The binder covers a mixed surface on a DUF6593 domain-containing protein from Rhizoctonia solani: a strand and its neighboring loops on one side, an arginine-rich helix on the other, and further loops bearing aromatic and basic side chains.

The target sequence is: MTTYTLSKTSPKNTTLSDPVGTVAYEISSTCHLGGSETTIKKGNQTLATIHWKVFQRSTITWNGRTTTVNEIFPRSHALSTSRVYTTPGGEQFKWKDSKRLYCVSVNTGLNLATYDRTYFYLIRSKKSTLDISSSGAYLVDDLVVTWAIAEGKARERRRSRRHGGGGGGGGDGG

The starting design, a helical minibinder of 64 residues, is: MSKFEKELLIIAFNDGQSPSDFEKAKAFARKHNPDGSLTAQEIMDEFDDYNDAYGSPSLEALEQ

Here is the predicted structure of the unmutated complex.
């Protein structure tokens, strides 16, 4: 198991550091009226760019292609909060949004990753973690990118439930 | 309106926040970002976490 420590809880502006303290991934965002762009980097390499859109379908530029988020990372079922990713090699994994956000292999049912969000302003010294199991170790890049999408979507759902907004909503919904 | 508040407003609009929710976000920012070390996006992310943990507070509660 490899525990990545987040510098910040949000998937839009954070770093993921390995157990020896080396920054493995950097995530940054720019915001504009009607949306935002989230860039995920591994070292000097841009792995993916997520284009969050308020009034249109959100897209992702990943592996040299731009697709809608719902095309590459579809919900398991209509109205489901879980989403399934299929790697280029054909392996499938599912992010589940329950008490915690976690990822399981579709083929084996084994846990691949668990996101532990423990960040509250009253206990800000305790950092959130993304725990990658040994079963998920060969998929870390894909797990980080899909985590960022899944957590972004989960935050949109939580904001909607709070009735926090007037005008338009964020992302594709749901 | 300051640059920070303008950016906060853009994020609030994209998130679908009401005017009253935006006033709460500004109050949260004054309390928890007095030195300006956090960006508007970071403040809104922290405010989301606060709301998840404690529910949506009144404006009065945020100003204490």
């Amino acid at each position: 198991m490899t525990t990545y420590t987040l510098s910040k809880t949000s998937p839009k502006n954070t770093t993921l550091s390995d157990p020896v303290g080396t920054v493995a991934y950097e995530i940054s965002s720019t915001c504009h009226l009607g949306g935002s762009e989230t860039t995920i980097k591994k070292g000097n390499q841009t792995l993916a760019t997520i284009h969050w859109k308020v009034f249109q379908r959100s897209t992702i530029t990943w592996n040299g292609r731009t697709t809608t988020v719902n095309e590459i990372f579809p919900r398991s079922h209509a109205l489901s909060t879980s989403r399934v990713y299929t790697t280029p090699g054909g392996e499938q994994f599912k992010w589940k949004d329950s008490k915690r956000l976690y990822c399981v292999s579709v083929n084996t049912g084994l846990n691949l990753a668990t996101y532990d969000r423990t960040y509250f302003y009253l206990i800000r010294s305790k950092k959130s973690t993304l725990d990658i199991s040994s079963s998920g170790a060969y998929l870390v890049d894909d797990l980080v990118v899909t985590w960022a999408i899944a957590e972004g979507k989960a935050r949109e759902r939580r904001r909607s439930r709070r009735h926090g907004g007037g005008g338009g909503g964020g992302g594709d919904g749901g | 309106m300051s640059k920070f508040e303008k950016e906060l407003l853009i994020i609030a609009f994209n998130d679908g926040q009401s005017p009253s929710d935006f006033e709460k976000a500004k109050a949260f920012a004054r309390k928890h970002n007095p030195d300006g070390s956090l960006t508007a996006q970071e403040i809104m992310d922290e405010f989301d976490d606060y709301n998840d943990a404690y529910g949506s507070p009144s404006l009065e509660a945020l100003e204490q």

None of these binders has been made or assayed, so every structure and binding outcome here is computed. Each round makes a set of swaps in the parent sequence, the best design so far, and is compared with it.

After I10P+D52E, the predicted affinity for the target is about the same. In the binder's first helix, Pro10 keeps the contact of isoleucine with target His32 and adds Leu33. In the third helix, the longer Glu52 retains the salt bridges to target Arg158 and Arg162 and reaches Tyr119. The existing contacts survive, which may explain the tolerance, but the parent sequence stays.

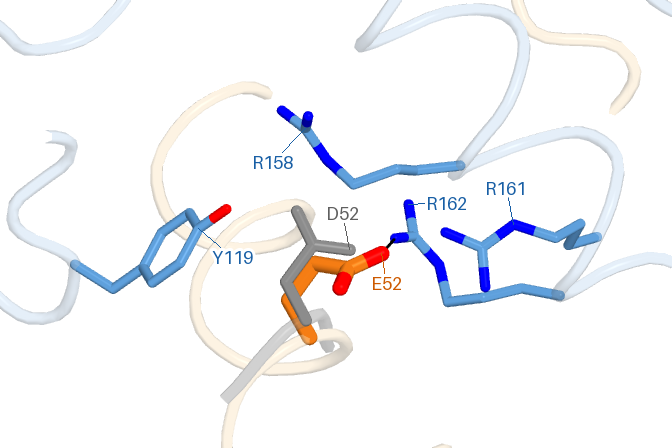
D52E beside target Tyr119, Arg158, Arg161 and Arg162, with the old side chain gray, the new one orange and the target's residues blue. Here and below, any dashes link polar atoms that lie close in one sampled model; the text follows the consensus of the predictions, so the two can differ.

Consider Y50M+D52N, which tends to leave modelled binding alone. Met50 lies against target Tyr121, whereas the tyrosine had no steady partner. Neutral Asn52 gives up its salt bridges but still rests on target Arg158 and hydrogen-bonds to Arg162. Binder Asp48 also pairs with target Arg155, perhaps offsetting the lost charge. Neither swap is kept.

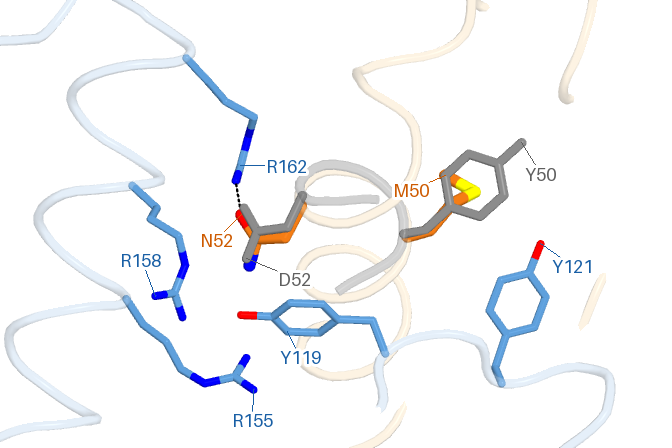
D52N and Y50M with target Tyr119, Tyr121, Arg155, Arg158 and Arg162.

Here is what S18A+N51V does to this binder: it keeps predicted affinity roughly unchanged. Loop position 18 has no lasting target contact as serine or alanine. Val51 lies against target Arg162 just as asparagine did, so that contact seems not to need an amide. The parent sequence stands.

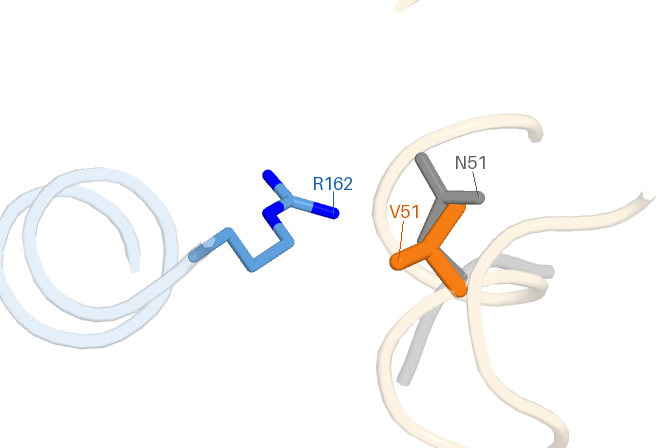
N51V next to target Arg162.

In silico, D48R+A53L should lower affinity for the target. Binder Asp48 formed salt bridges with target Arg159 and Arg162, and arginine replaces these with a like charge close to Arg159. Leu53 rests on target Tyr119 where alanine met Phe120, and binder Asp52 stops packing against target Arg158. Repulsion is a plausible cause, though the swaps are not separated.

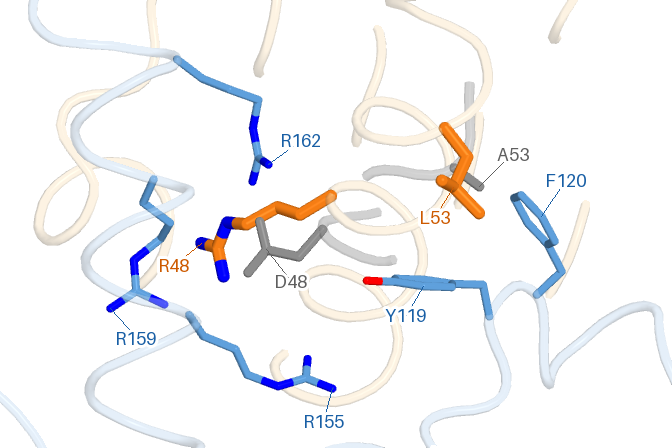
D48R and A53L among target Tyr119, Phe120, Arg155, Arg159 and Arg162.

After L38M+E42R, the computed affinity is much the same, and the pair is set aside. Met38, in a binder loop, gains a contact with target Leu122. Arg42 loses the salt bridge that glutamate made with target Lys8 and sits near the positive Arg124. Either the effects offset each other or this bridge contributes little.

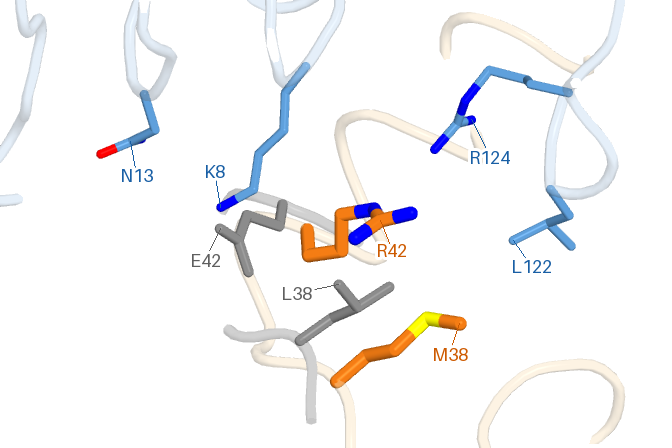
E42R and L38M with target Lys8, Asn13, Leu122 and Arg124.

Consider Q17M+Y50D+D52G, which tends to worsen predicted binding. The variant has no reliable placement on the target, so its contacts cannot be read. Binder Gln17 and Tyr50 had no steady partners, but Asp52 paired with target Arg158 and Arg162. Glycine removes that side chain and may also loosen the third helix.

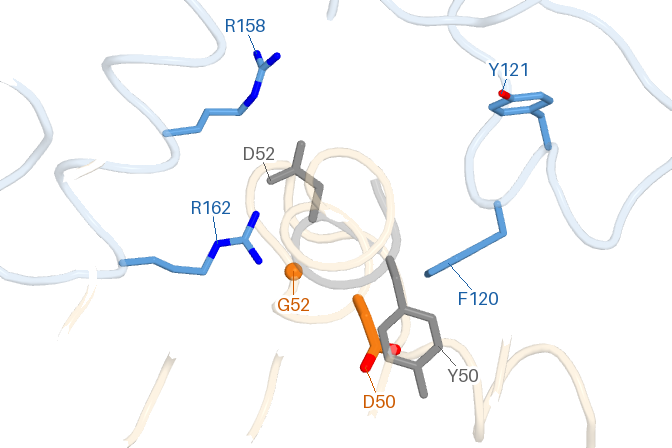
D52G and Y50D with target Phe120, Tyr121, Arg158 and Arg162.

With Q17E+E42Y, the effect on this binder is a large fall in predicted affinity, again without a trustworthy bound arrangement. Tyrosine cannot make the salt bridge from binder position 42 to target Lys8, yet Arg42 lost it too and was tolerated. The bulky ring or the new charge in the loop at position 17 may matter, but the contacts leave this unexplained.

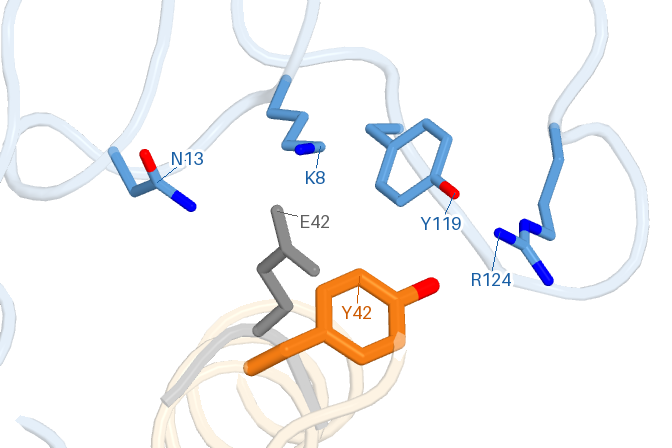
E42Y, with the variant laid onto the earlier design's pose, near target Lys8, Asn13, Tyr119 and Arg124.

In silico, I11Y+D49Q+N51W should weaken binding. Tyr11 still meets target Cys31, and Trp51 extends from target Arg162 to His163. Gln49 keeps target Tyr119 but loses Thr9 and the salt bridge to Arg155. At target Ser10, binder Gln41 gains a hydrogen bond while Asp45 loses its packing. The missing charge is one reasonable suspect, and the added bulk another.

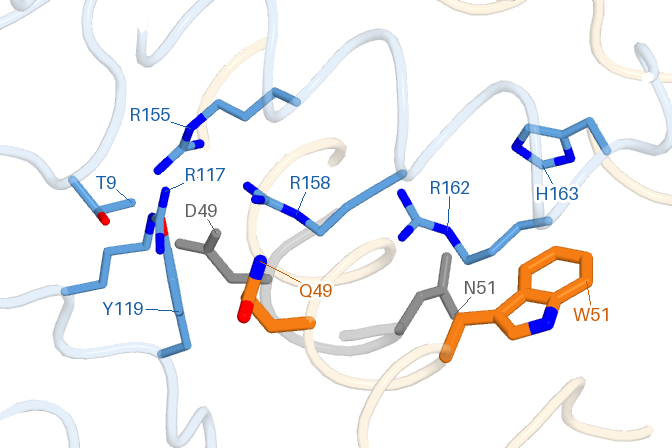
D49Q and N51W with target Thr9, Arg117, Tyr119, Arg155, Arg158, Arg162 and His163.

After D48E+Y50G+D52E, the expected affinity is lower. Glu48 still pairs with target Arg159 and Glu52 with Arg158, the latter adding a hydrogen bond to Tyr119, but both lose Arg162. Gly50 only grazes target Tyr121. Since Glu52 was tolerated earlier, the cost may come from lengthening both acids together or from placing glycine in a helix.

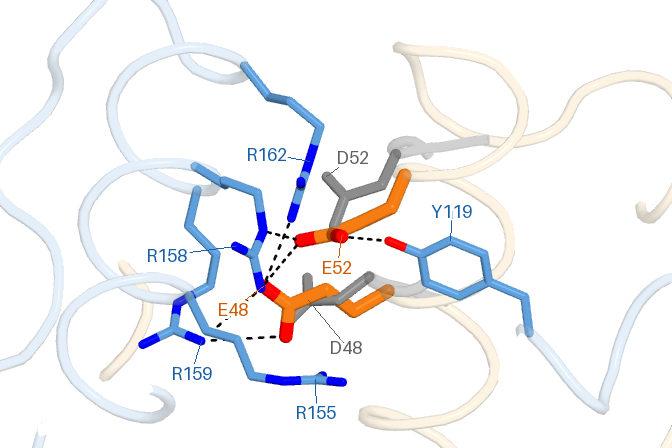
D52E and D48E with target Tyr119, Arg155, Arg158, Arg159 and Arg162.

Consider N14D+D45H+Y50L, which tends to worsen modelled binding greatly and leaves the binder's placement uncertain. Binder Asn14 hydrogen-bonded to the target backbone at His32, Gly34 and Gly35. An amide can both donate and accept such bonds, whereas aspartate only accepts. Binder Asp45, which bonded to target Ser10, becomes a bulkier ring, and position 50 had no steady contact. Either polar change could be responsible.

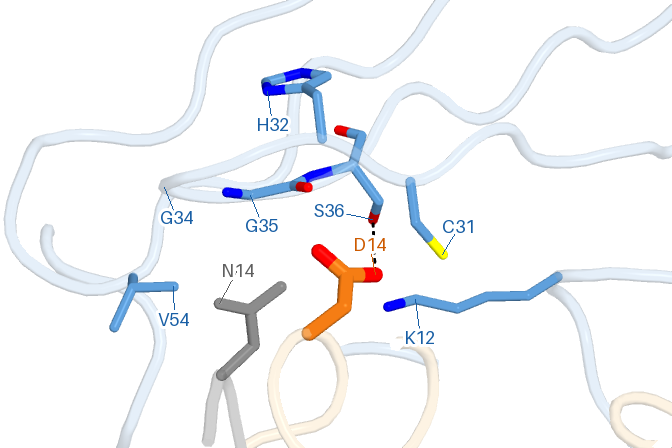
N14D with target Lys12, Cys31, His32, Gly34, Gly35, Ser36 and Val54.

Here is what S18G+D21Y does: it lowers predicted affinity. Gly18 remains clear of the target. In the second helix, Asp21 only brushed target His163, and tyrosine does little more with Arg162 and His163, although binder Gln17 gains a hydrogen bond to that histidine. The contacts do not account for the decline; a floppier loop or one less acid near the arginines might.

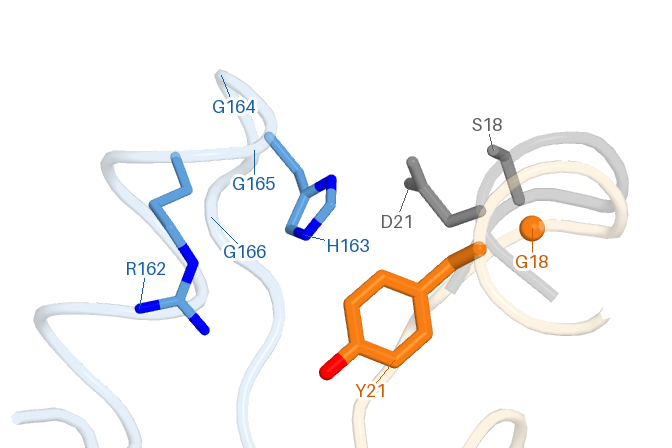
D21Y and S18G near target Arg162, His163, Gly164, Gly165 and Gly166.

In silico, I11V+D48R should reduce affinity. The shorter Val11 scarcely reaches target Cys31, and Arg48 again crowds the like-charged Arg159. Binder Asn51 and Asp52 lose their packing on target Arg162 and Arg158, respectively, although Glu42 gains target Asn13 and Asp49 pairs with Arg117. Both variants carrying Arg48 fare worse, which strengthens the case for repulsion.

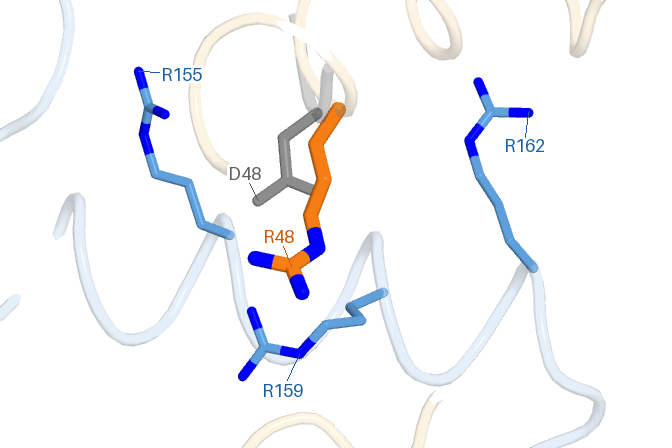
D48R facing target Arg155, Arg159 and Arg162.

After S18L+L38F, the predicted affinity is lower. Leu18 finds no steady partner, while Phe38 meets target Leu122, as methionine did. That added contact does not explain the loss, which could instead reflect how larger hydrophobic groups sit in the binder's own loops.

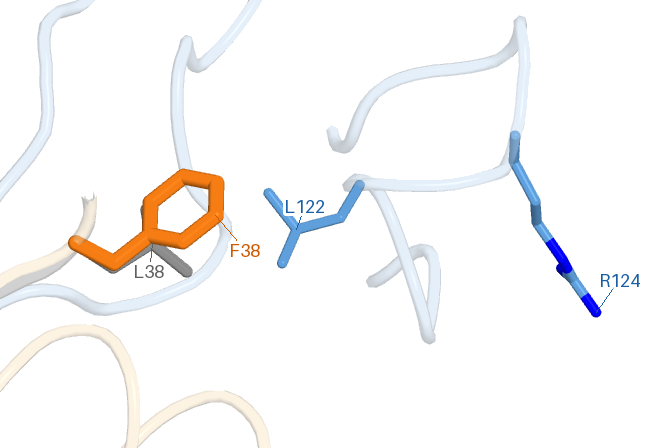
L38F near target Leu122 and Arg124.

Consider D45Y+D48K, which tends to worsen computed binding severely, with no dependable docking left. The third helix loses both the aspartate that bonded to target Ser10 and the one that paired with Arg159 and Arg162. Lys48 presumably meets the same repulsion as arginine, and a large ring at position 45 may compound it.

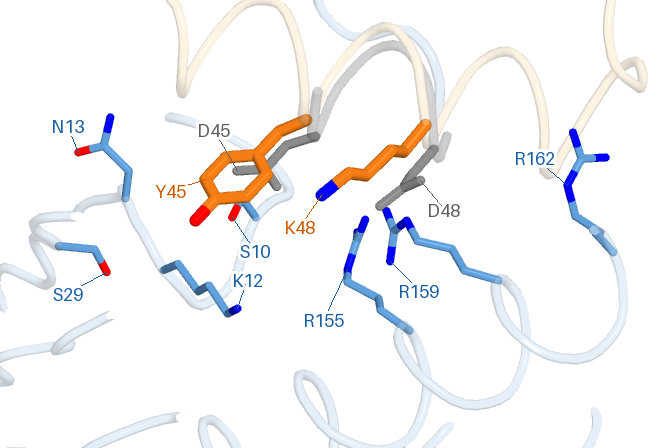
D45Y and D48K with target Ser10, Lys12, Asn13, Ser29, Arg155, Arg159 and Arg162.

Here is what K6E+Q41M+Y54E does to this binder: it raises predicted affinity, and the variant becomes the parent sequence. Gln41 only skimmed target Lys12, whereas methionine lies against Lys12, Ser29 and Cys31, and binder Glu42 now touches target Asn13. Neither new glutamate has a steady contact, and the faint one between binder Tyr54 and target Phe120 disappears. The gain could come from packing or from a more negative binder facing a basic surface.

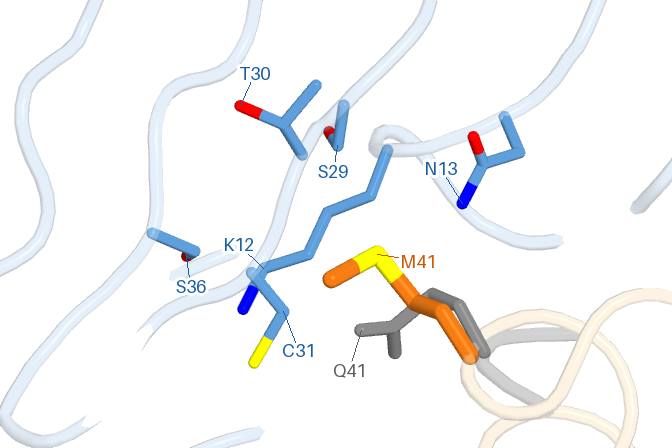
Q41M with target Lys12, Asn13, Ser29, Thr30, Cys31 and Ser36.

In silico, E46L+D48E+E54N should not appreciably alter affinity. Leu46 loses the contact that glutamate made with target Leu122, and Asn54 stays away from the interface. Glu48 keeps its salt bridge to target Arg159 and trades Arg162 for Arg155, while binder Glu42 stops packing on target Lys8 and Asn13. Position 48 apparently accepts either acid in this setting, but the swaps are not carried forward.

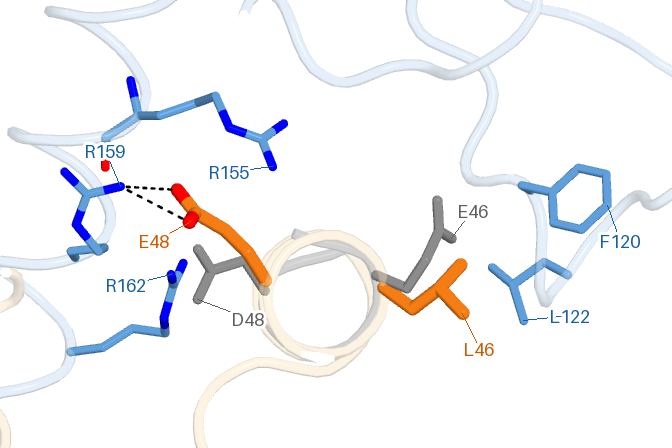
D48E and E46L with target Phe120, Leu122, Arg155, Arg159 and Arg162.

After I11Y+F28W, the modelled affinity is lower. Isoleucine sat against target Cys31, but Tyr11 makes only glancing contact with Cys31 and Arg159. Trp28, in the second helix, loses the slight touch that phenylalanine had on target Leu122. Both Tyr11 variants fare worse, suggesting a poor fit for a large ring, though neither isolates it.

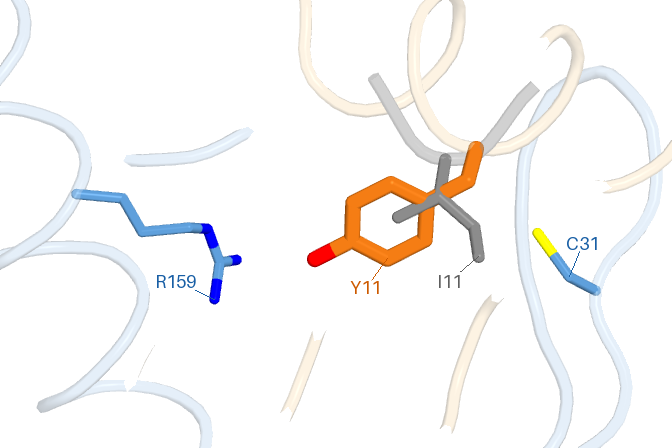
I11Y near target Cys31 and Arg159.

Consider I11V+M41Q, which tends to improve predicted binding greatly and gives a new parent sequence. Val11 keeps the contact with target Cys31, while the restored Gln41 retains target Lys12 and lets go of Ser29 and Cys31. Binder Asp15 and Gly16 gain backbone hydrogen bonds with target Arg159 and His163, respectively. Less bulk around Cys31 may let the binder settle differently, though valine did not rescue the earlier Arg48 variant. Methionine is evidently dispensable, which hints that the retained Glu6 and Glu54 contributed to the previous gain.

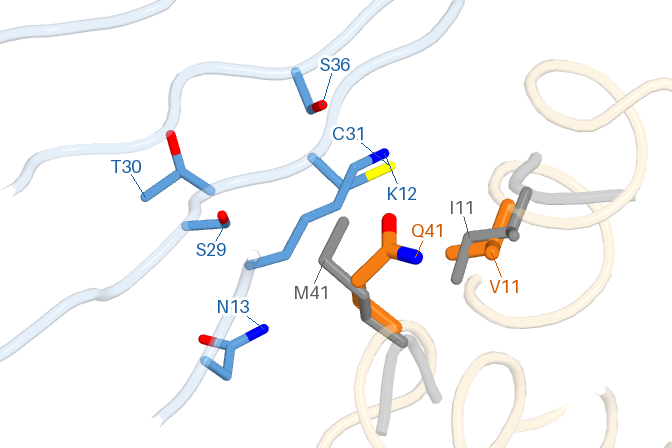
M41Q and I11V with target Lys12, Asn13, Ser29, Thr30, Cys31 and Ser36.

With N51V+S56V, the expected affinity rises, and both swaps are kept. In the parent sequence, Asn51 and loop residue Ser56 barely reached target Arg162. Both valines now lie against it, and Val56 also meets target His163, although binder Gly16 loses its bond to that histidine and Phe28 its contact with target Phe120. Arginine's long carbon stem can accommodate small nonpolar groups. Val51 brought no gain alongside Ala18, so the benefit probably depends on Val56 or on the changed background.

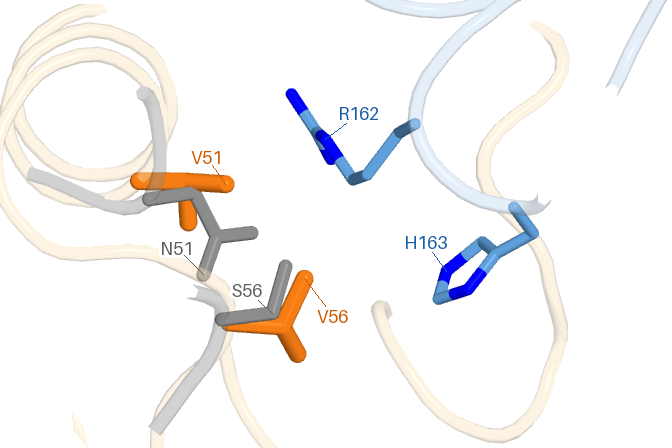
S56V and N51V against target Arg162 and His163.

This variant is the best overall. It differs from the start by K6E+I11V+N51V+Y54E+S56V and is predicted to bind far better, with a confidently modelled interface.

Its sequence is: MSKFEEELLIVAFNDGQSPSDFEKAKAFARKHNPDGSLTAQEIMDEFDDYVDAEGVPSLEALEQ

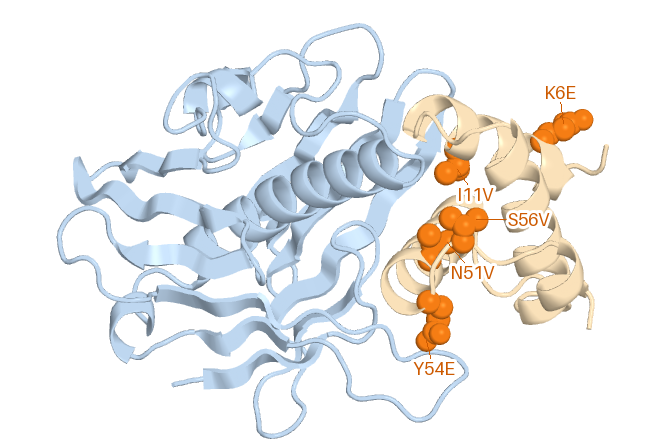
The whole final complex, with the target pale blue, the binder pale orange and the side chains that differ from the start as orange spheres.

For this target, the predictions favor an acidic third helix facing the arginines. Binder Asp48 pairs with target Arg159 and Arg162, Asp49 with Arg155, and Asp52 with Arg117 and Arg158, while Asp45 hydrogen-bonds to Ser10. From the other helices, binder Asp15 and Asp21 pair with target Arg159 and Arg162, respectively. There is some latitude: position 48 can tolerate glutamate, position 52 glutamate or asparagine, and the bridge from binder Glu42 to target Lys8 appears expendable.

Along the target's strand and loops, the predictions favor an amide at binder position 14 for backbone hydrogen bonds, Ile10 against target His32, Phe13 against Leu33 and Phe55, and a compact Val11 at Cys31, accompanied by Gln41. Small nonpolar side chains at binder positions 51 and 56 suit the patch around target Arg162 and His163, and extra negative charge away from the interface may help. The clearest thing to avoid is positive charge at binder position 48. Large rings at positions 11 and 45 and glycine in the third helix also appear only in variants predicted to bind less well, although always alongside other swaps.